# Designing a minibinder against a Bacteroidota DUF4265 domain-containing protein

Target sequence: MNNQVKILFNFHSNIFDEQMVETVWADEIDKKKGLYKIDNIPFYIPLVASEDIVFAEFDETEQMLTYRKTYEYSGRTVVQVVIMDKTTKANTIRDIFYKLGCESEKANEGYFSMEIPSNLDYKPIKKELDRMENAEIIGYAEPTISDRHRAEGYN

Starting binder: DDDDEDDDVEYVLRILLLIFPQQQRNADAQDDDDDGDDVDIYLRLLSAQFGVEIVEKALVQLKKLIKKR

Backbone model:
């Protein structure tokens, strides 16, 4: 039984030229030390993935438990997928990557984020992403990519 | 006619979503000095192609989508 809390992350949006926030769910690991394990796939914040252990503390300005730094990276990679072909449903693409071993969360019909588990080879995932992008079905970004997955996807 | 406008707004929204994360991710590369100018260029190009009103509607939808989380 885990206590789940929300952690607020600040990021700067160059599109809006302002600070914005995203909250994600996390499990308490050690409340006295301010350590939490991320339990959401982020939609917008970079350099954070599920299972990361982060340091967070209450922020008087935000009035919320707020991220300060990553204590331990899980090795999971986060890919943001935008569906450019209007005849393609998000769940069709999500199912393809689910069968390849990924997990995902849908923000709306045109956008989802997914995670590649730390022990899953990224090369076949990257190949499928590139195939779909070259066919103009999707565009994608890799806001959080582990060292291992970077080597697999770029070599 | 309204369907055409909604389609354009949705398309611009998807392009904005593609641009959005690229402004924040730079794992090991040295490209930390030009991201604000790139966004302005993209917004100007989108406005020229689709009109300022379409782009502004897409920006409103993007902000709502981000704040929903």
């Amino acid at each position: 039984m885990n206590n789940q809390v929300k952690i607020l992350f600040n990021f700067h949006s160059n599109i809006f030229d302002e600070q914005m926030v995203e909250t994600v769910w996390a499990d308490e690991i050690d409340k006295k030390k301010g350590l939490y394990k991320i339990d959401n796939i982020p939609f917008y914040i970079p350099l954070v993935a599920s299972e990361d252990i982060v340091f967070a503390e209450f922020d008087e300005t935000e009035q919320m438990l707020t991220y300060r730094k990553t204590y331990e990276y899980s090795g999971r990679t986060v890919v943001q997928v935008v569906i450019m072909d209007k005849t393609t449903k998000a769940n069709t693409i999500r199912d393809i990557f689910y069968k390849l071993g990924c997990e995902s969360e849908k923000a709306n019909e045109g956008y989802f984020s997914m995670e590649i588990p730390s022990n899953l080879d990224y090369k076949p995932i990257k190949k499928e992403l590139d195939r779909m992008e070259n066919a103009e079905i999707i565009g994608y970004a890799e806001p959080t990519i582990s060292d291992r997955h970077r080597a697999e996807g770029y070599n | 006619d309204d369907d055409d406008e909604d389609d354009d707004v949705e398309y611009v929204l998807r392009i904005l979503l593609l641009i959005f994360p690229q402004q924040q991710r730079n794992a090991d590369a040295q490209d930390d000095d030009d991201d604000g100018d790139d966004v302005d260029i993209y917004l100007r190009l989108l406005s020229a192609q689709f009109g300022v009103e379409i782009v502004e509607k897409a920006l409103v939808q993007l902000k709502k989508l981000i704040k929903k989380r």

All structures and outcomes here were computed, with binding judged from predicted interface scores and never measured.

## Helix 1 and the binder's tail

The first mutant changed L to N at binder position 18, I to W at 66 and R to K at 69. In the parent, L18 lay against target V82, M84 and G139, and I66 against target M20 and Y44. The terminal R69 touched target F43, formed salt bridges with E22 and E105, and hydrogen-bonded to T23 and I41. The mutant was far inferior by the score and could not be placed reliably on the target. Lost hydrophobic contact, crowding by tryptophan or disrupted hydrogen bonds could each have contributed.

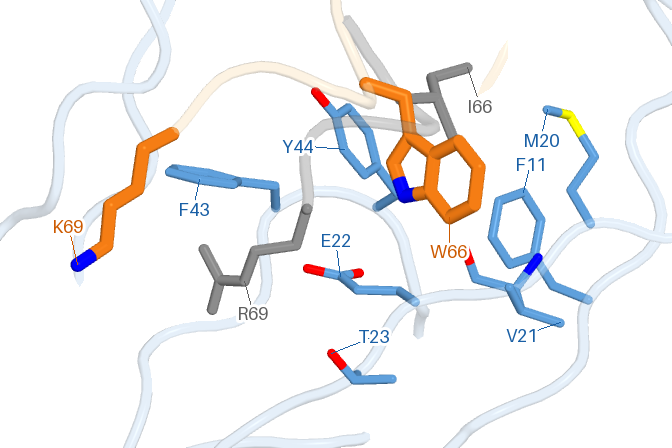
R to K at 69 and I to W at 66, overlaid on the parent's pose near target M20, E22, F43 and Y44, with old side chains gray, new ones orange and target residues blue. The close-ups each come from a single predicted structure, whose polar contacts are dashed; the text follows the consensus of the predictions, so the two can differ.

Next came P to L at position 21, in helix 1, where proline touched target Q80 and A141. The modelled interaction got much stronger, and this mutant became the parent. Leucine kept Q80 and traded A141 for target Y111. Reaching that ring may have helped, as may removing a proline, which cannot donate a helical backbone hydrogen bond.

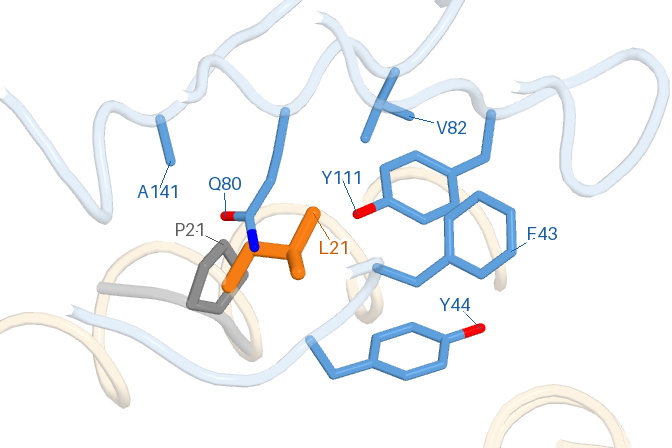
P to L at 21, with target Q80, Y111 and A141.

The following mutant combined Y to W at position 11, L to R at 16, L to Y at 65 and R to L at 69. Y11 rested on target M84, while the others only grazed the target: L16 at I15, L65 at Y44 and N108, and R69 around E22. Binding was predicted to be greatly impaired. W11 extended to target D85 and K86, and Y65 met N108, but binder R14, F20 and V39 each lost hydrophobic contact. The larger side chains may have shifted the helices.

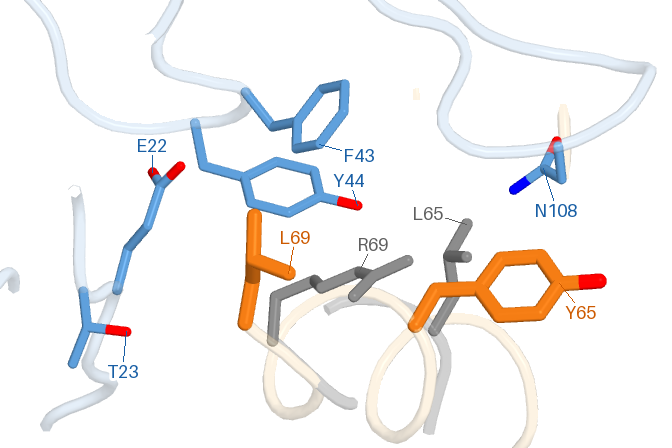
R to L at 69 and L to Y at 65, with target E22, F43, Y44 and N108.

Helix 1 then received D to N at position 7, Y to K at 11, R to N at 14 and L to I at 16. D7 brushed target K86, Y11 touched M84, and L16 brushed I15. R14 lay across target V82, M84 and G110 and hydrogen-bonded to the I83 backbone. This mutant was far inferior by the score. N7 bonded to target K86 and I16 settled against I15, but K11 made no lasting contact and N14 no longer reached G110. Thinner coverage around target M84 was a possible cause.

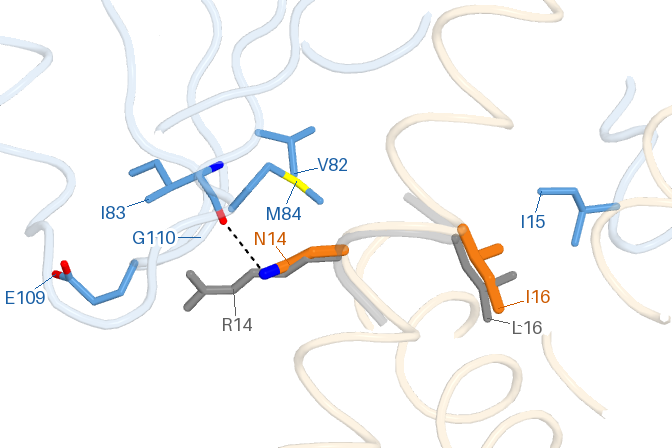
R to N at 14 and L to I at 16, with target I15, V82, I83, M84 and G110.

## Around target Y44, Q80 and Y111

The next substitutions were F to M at position 20, L to K at 21, L to N at 65 and I to T at 66. F20 touched target F11, S13 and Y44, and L21 touched Q80 and Y111. L65 skimmed target Y44 and N108, and I66 met M20 and Y44. The modelled interaction became far weaker, with no dependable binding arrangement. Putting charged and polar groups on this largely hydrophobic face probably hurt.

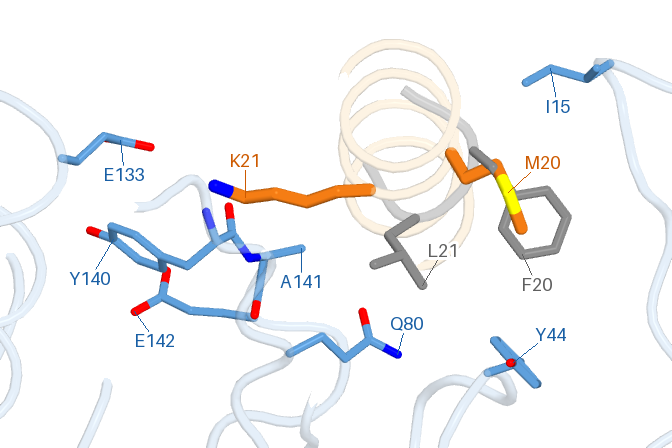
L to K at 21 and F to M at 20, overlaid on the parent's pose near target I15, Y44 and Q80.

Another mutant carried L to F at position 21, Q to R at 24, K to M at 67 and R to L at 69. L21 sat against target Q80 and Y111, and Q24 touched F11 and bonded to the Y44 backbone. K67 touched target M20, and R69 lay loosely near E22. Together, the substitutions were predicted to impair binding severely. F21 added target Y44 and V82, R24 kept the backbone bond, M67 stayed on M20, and L69 left the interface. These contacts did not explain so large a drop.

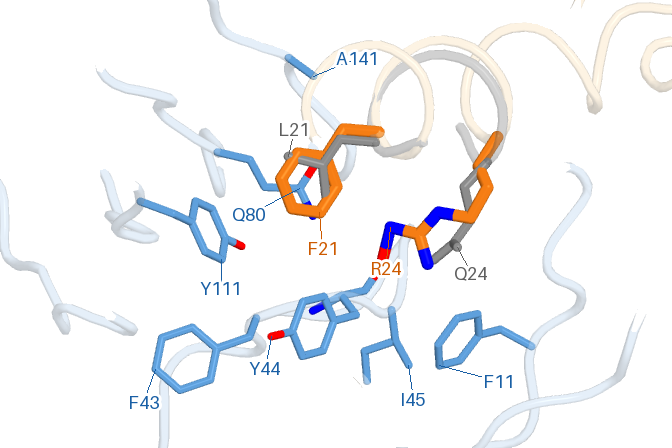
L to F at 21 and Q to R at 24, with target F11, Y44, Q80 and Y111.

Q to N at position 24 was tested alone, shortening the side chain that touched target F11 and bonded to the Y44 backbone. The score was essentially unchanged, and the parent stayed. Asparagine kept the hydrogen bond without touching F11, suggesting that the F11 contact was dispensable here.

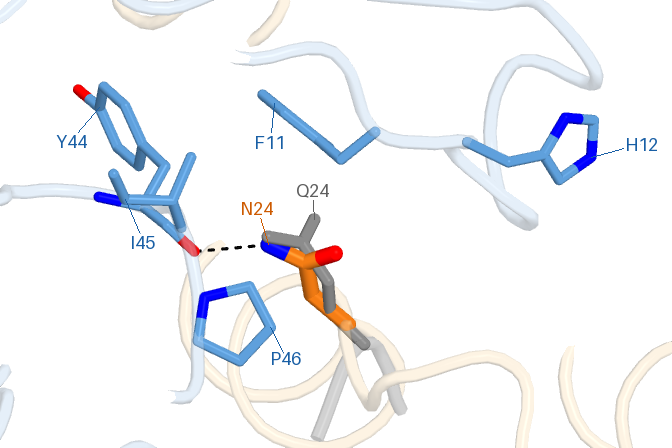
Q to N at 24, with target F11, Y44 and P46.

Larger side chains followed: L to M at position 17, L to Y at 21 and I to F at 66. L17 lay on target V82 and Y111, L21 on Q80 and Y111, and I66 on M20 and Y44. The result was far inferior by the score. M17 added target Y44, Y21 lost Y111 but bonded to the F43 backbone, and F66 spread onto F11, S13 and F16. The extra bulk may have kept the helices from seating well.

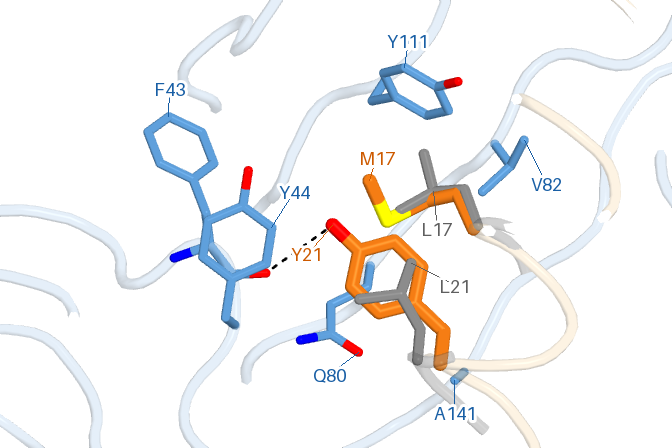
L to Y at 21 and L to M at 17, with target F43, Y44, Q80, V82 and Y111.

The next mutant had L to N at position 21, R to Q at 25 and K to E at 67. L21 contacted target Q80 and Y111, R25 grazed E142 and P143, and K67 touched M20. The modelled interaction stayed about as strong, and the parent was kept. N21 retained both partners and hydrogen-bonded to Y111. Q25 met target A141 and bonded to the E142 backbone, while E67 loosened from M20. Position 21 apparently tolerated a compact polar residue, although gains elsewhere could have masked a cost.

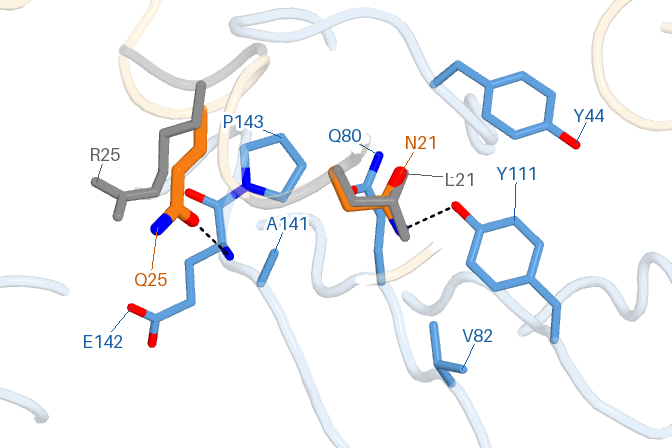
L to N at 21 and R to Q at 25, with target Q80, Y111, A141 and E142.

## Helix 3 and the target's V82 and K86 region

One mutant joined L to A at position 17, Q to T at 22, K to F at 63 and I to L at 66. L17 covered target V82 and Y111, and Q22 bonded to the Y140 backbone. K63 touched target F16 and paired with E18, and I66 met M20 and Y44. Predicted binding was sharply impaired, and no trustworthy complex emerged. Losing the leucine's bulk and the salt bridge were both plausible causes.

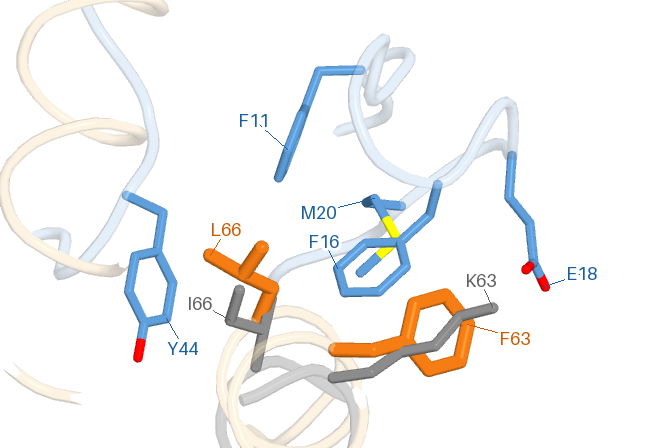
I to L at 66 and K to F at 63, with target F16, E18, M20 and Y44.

Then came R to Q at position 25, K to R at 63 and K to Q at 67. R25 only skimmed target E142 and P143, K63 engaged F16 and E18, and K67 touched M20. This mutant was superior by the score and became the parent. Q25 lay against target A141 and P143 and bonded to the E142 backbone, while R63 and Q67 preserved the lysines' contacts. The better seating of Q25 may have contributed, but it had also appeared in a neutral mutant and was never tested alone.

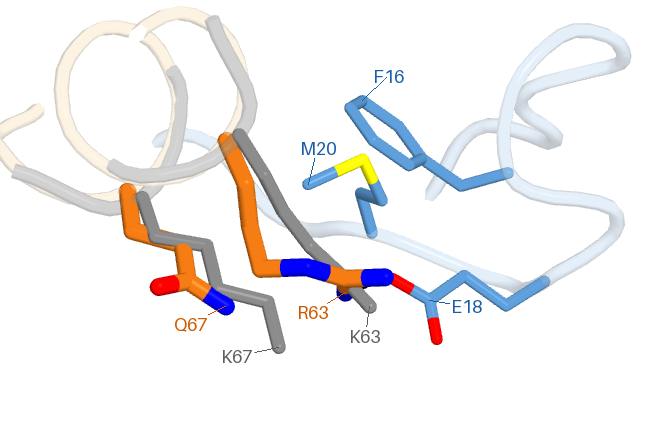
K to R at 63 and K to Q at 67, with target F16, E18 and M20.

L to A at position 17 was now made alone, trimming the side chain that lay on target V82 and Y111. The modelled interaction got much weaker. Alanine scarcely reached V82 and lost Y111, and binder R14 lost target G110. Leucine probably filled a hydrophobic space that a methyl group could not, a loss that may also have sufficed to undo the earlier A17 mutant.

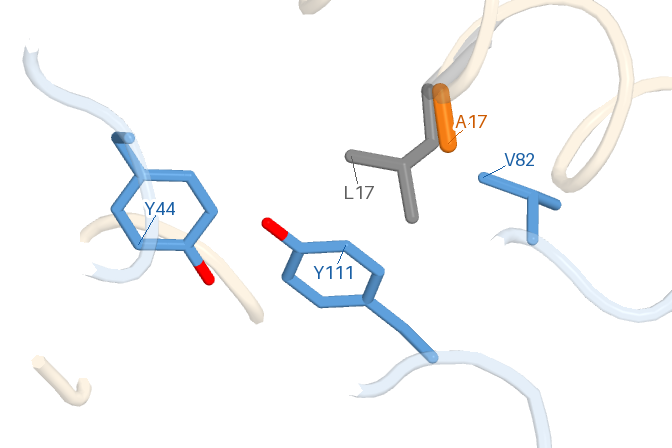
L to A at 17, with target Y44, V82 and Y111.

The following substitutions were Y to T at position 11, I to V at 66 and R to H at 69. Y11 touched target M84, and I66 touched F11, M20 and Y44. In this parent, R69 formed salt bridges with target E22 and E105 and hydrogen bonds to T23, N40 and I41. Predicted binding hardly changed, and none was carried forward. T11 bonded to target K86, which binder D7, E10 and R14 also engaged in new ways. V66 lost target F11, and H69 gave up the salt bridges but bonded to Y44. Gains and losses may have cancelled.

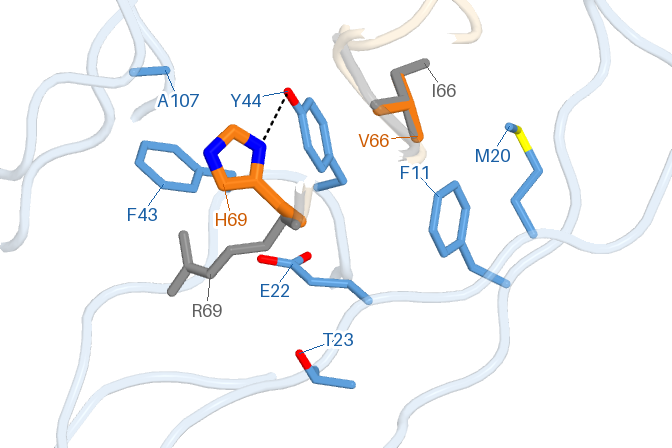
R to H at 69 and I to V at 66, with target M20, E22, T23 and Y44.

Next were D to M at position 7, I to T at 19 and L to F at 21. D7 formed a salt bridge with target K86, I19 brushed I15, and L21 touched Q80 and Y111. The mutant was inferior by the score. M7 could not keep the salt bridge, T19 lost contact, and binder Y11 left target M84. F21 again added target Y44 and V82. Either the lost charge pair or the ring's bulk could have been responsible.

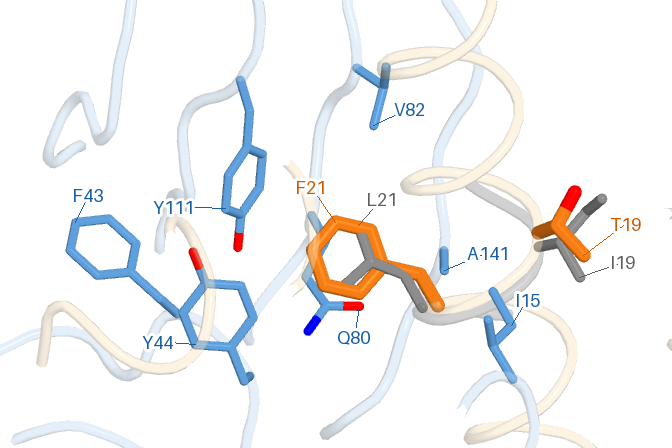
L to F at 21 and I to T at 19, with target I15, Y44, Q80, V82 and Y111.

## The end of helix 1 and its neighbours

Q to K at position 22 replaced a residue hydrogen-bonded to the target Y140 backbone. The modelled interaction was about the same, so the parent remained. Lysine kept the bond, though binder Q25 lost target A141. Either hydrogen-bond donor seemed adequate.

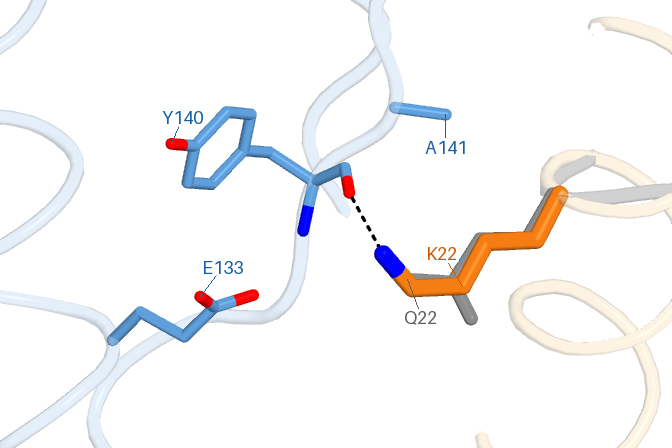
Q to K at 22, with target E133, Y140 and A141.

A further mutant combined Y to F at position 11, L to I at 21, D to R at 35 in helix 2, and L to R at 62. Y11 touched target M84, L21 touched Q80 and Y111, D35 grazed N14, and L62 rested on F16. These substitutions were predicted to impair binding greatly. F11 of the binder loosened from target M84, R35 stayed peripheral, and R62 gained a salt bridge with target E18. I21 spread onto target V82, Y140 and A141, while binder L17 lost V82 and L18 lost Y140. The branched isoleucine may have displaced its neighbours, though its effect was not isolated.

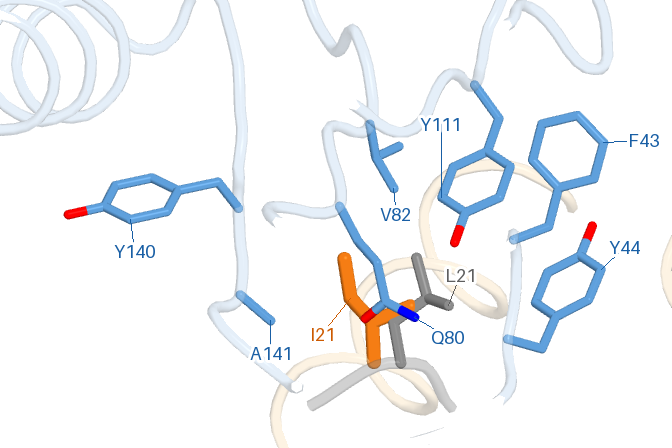
L to I at 21, with target Q80, V82, Y111, Y140 and A141.

Smaller residues were introduced with Y to T at position 11, F to L at 20, Q to N at 24 and D to G at 28. Y11 touched target M84, and F20 touched F11, S13, I15 and Y44. Q24 lay loosely near target Y44 and P46, and D28, in a loop, brushed L47. The modelled interaction got stronger, and all were carried forward. T11 bonded to target K86, which also gained contacts with binder D7 and R14. N24 bonded to the target Y44 backbone and met P46, L20 kept only I15, and G28 made no lasting contact. Smaller side chains may have let helix 1 settle better, but T11 and N24 had each appeared in neutral mutants, so no single substitution could be credited.

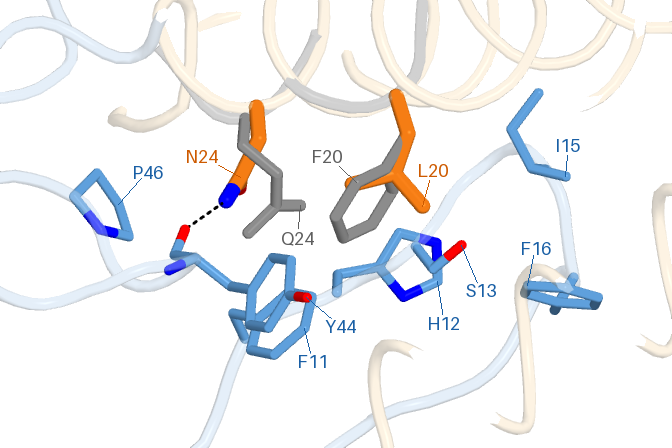
F to L at 20 and Q to N at 24, with target F11, I15, Y44 and P46.

## The complex and the target's preferences

That last mutant was the best overall and far superior to the starting binder by the score: DDDDEDDDVETVLRILLLILLQQNQNAGAQDDDDDGDDVDIYLRLLSAQFGVEIVEKALVQLRKLIQKR

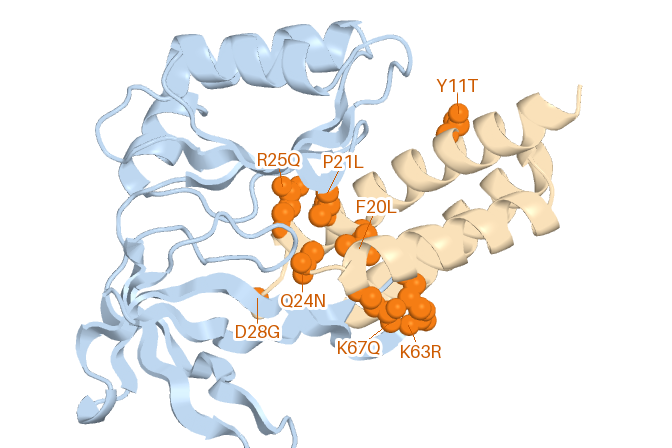
The final complex, with the target pale blue, the binder pale orange and side chains that differ from the start as orange spheres.

The predictions favored leucines on helix 1, with L17 against target V82 and Y111 and L21 against Q80 and Y111. These positions had the clearest evidence from single substitutions. Beside them, the final design kept L18 and the long R14 on target V82, and helix 3 placed L59 and L62 on target F16 and I66 on F11, M20 and Y44.

Around this hydrophobic centre, the predictions favored polar partners: D7 and T11 for target K86, a positive residue at 63 for target E18, and hydrogen-bond donors at 22, 24 and 25 for the target backbone at Y140, Y44 and E142. R69 paired with target E22 and E105, although a mutant with histidine there held level.

The predictions disfavored alanine at 17 and proline at 21. Aromatic residues at 21 or 66, isoleucine or lysine at 21, and leucine at 69 appeared only in inferior mutants, though always alongside other substitutions. A side chain that fitted its site generally fared better in these models than one that simply touched more of the target.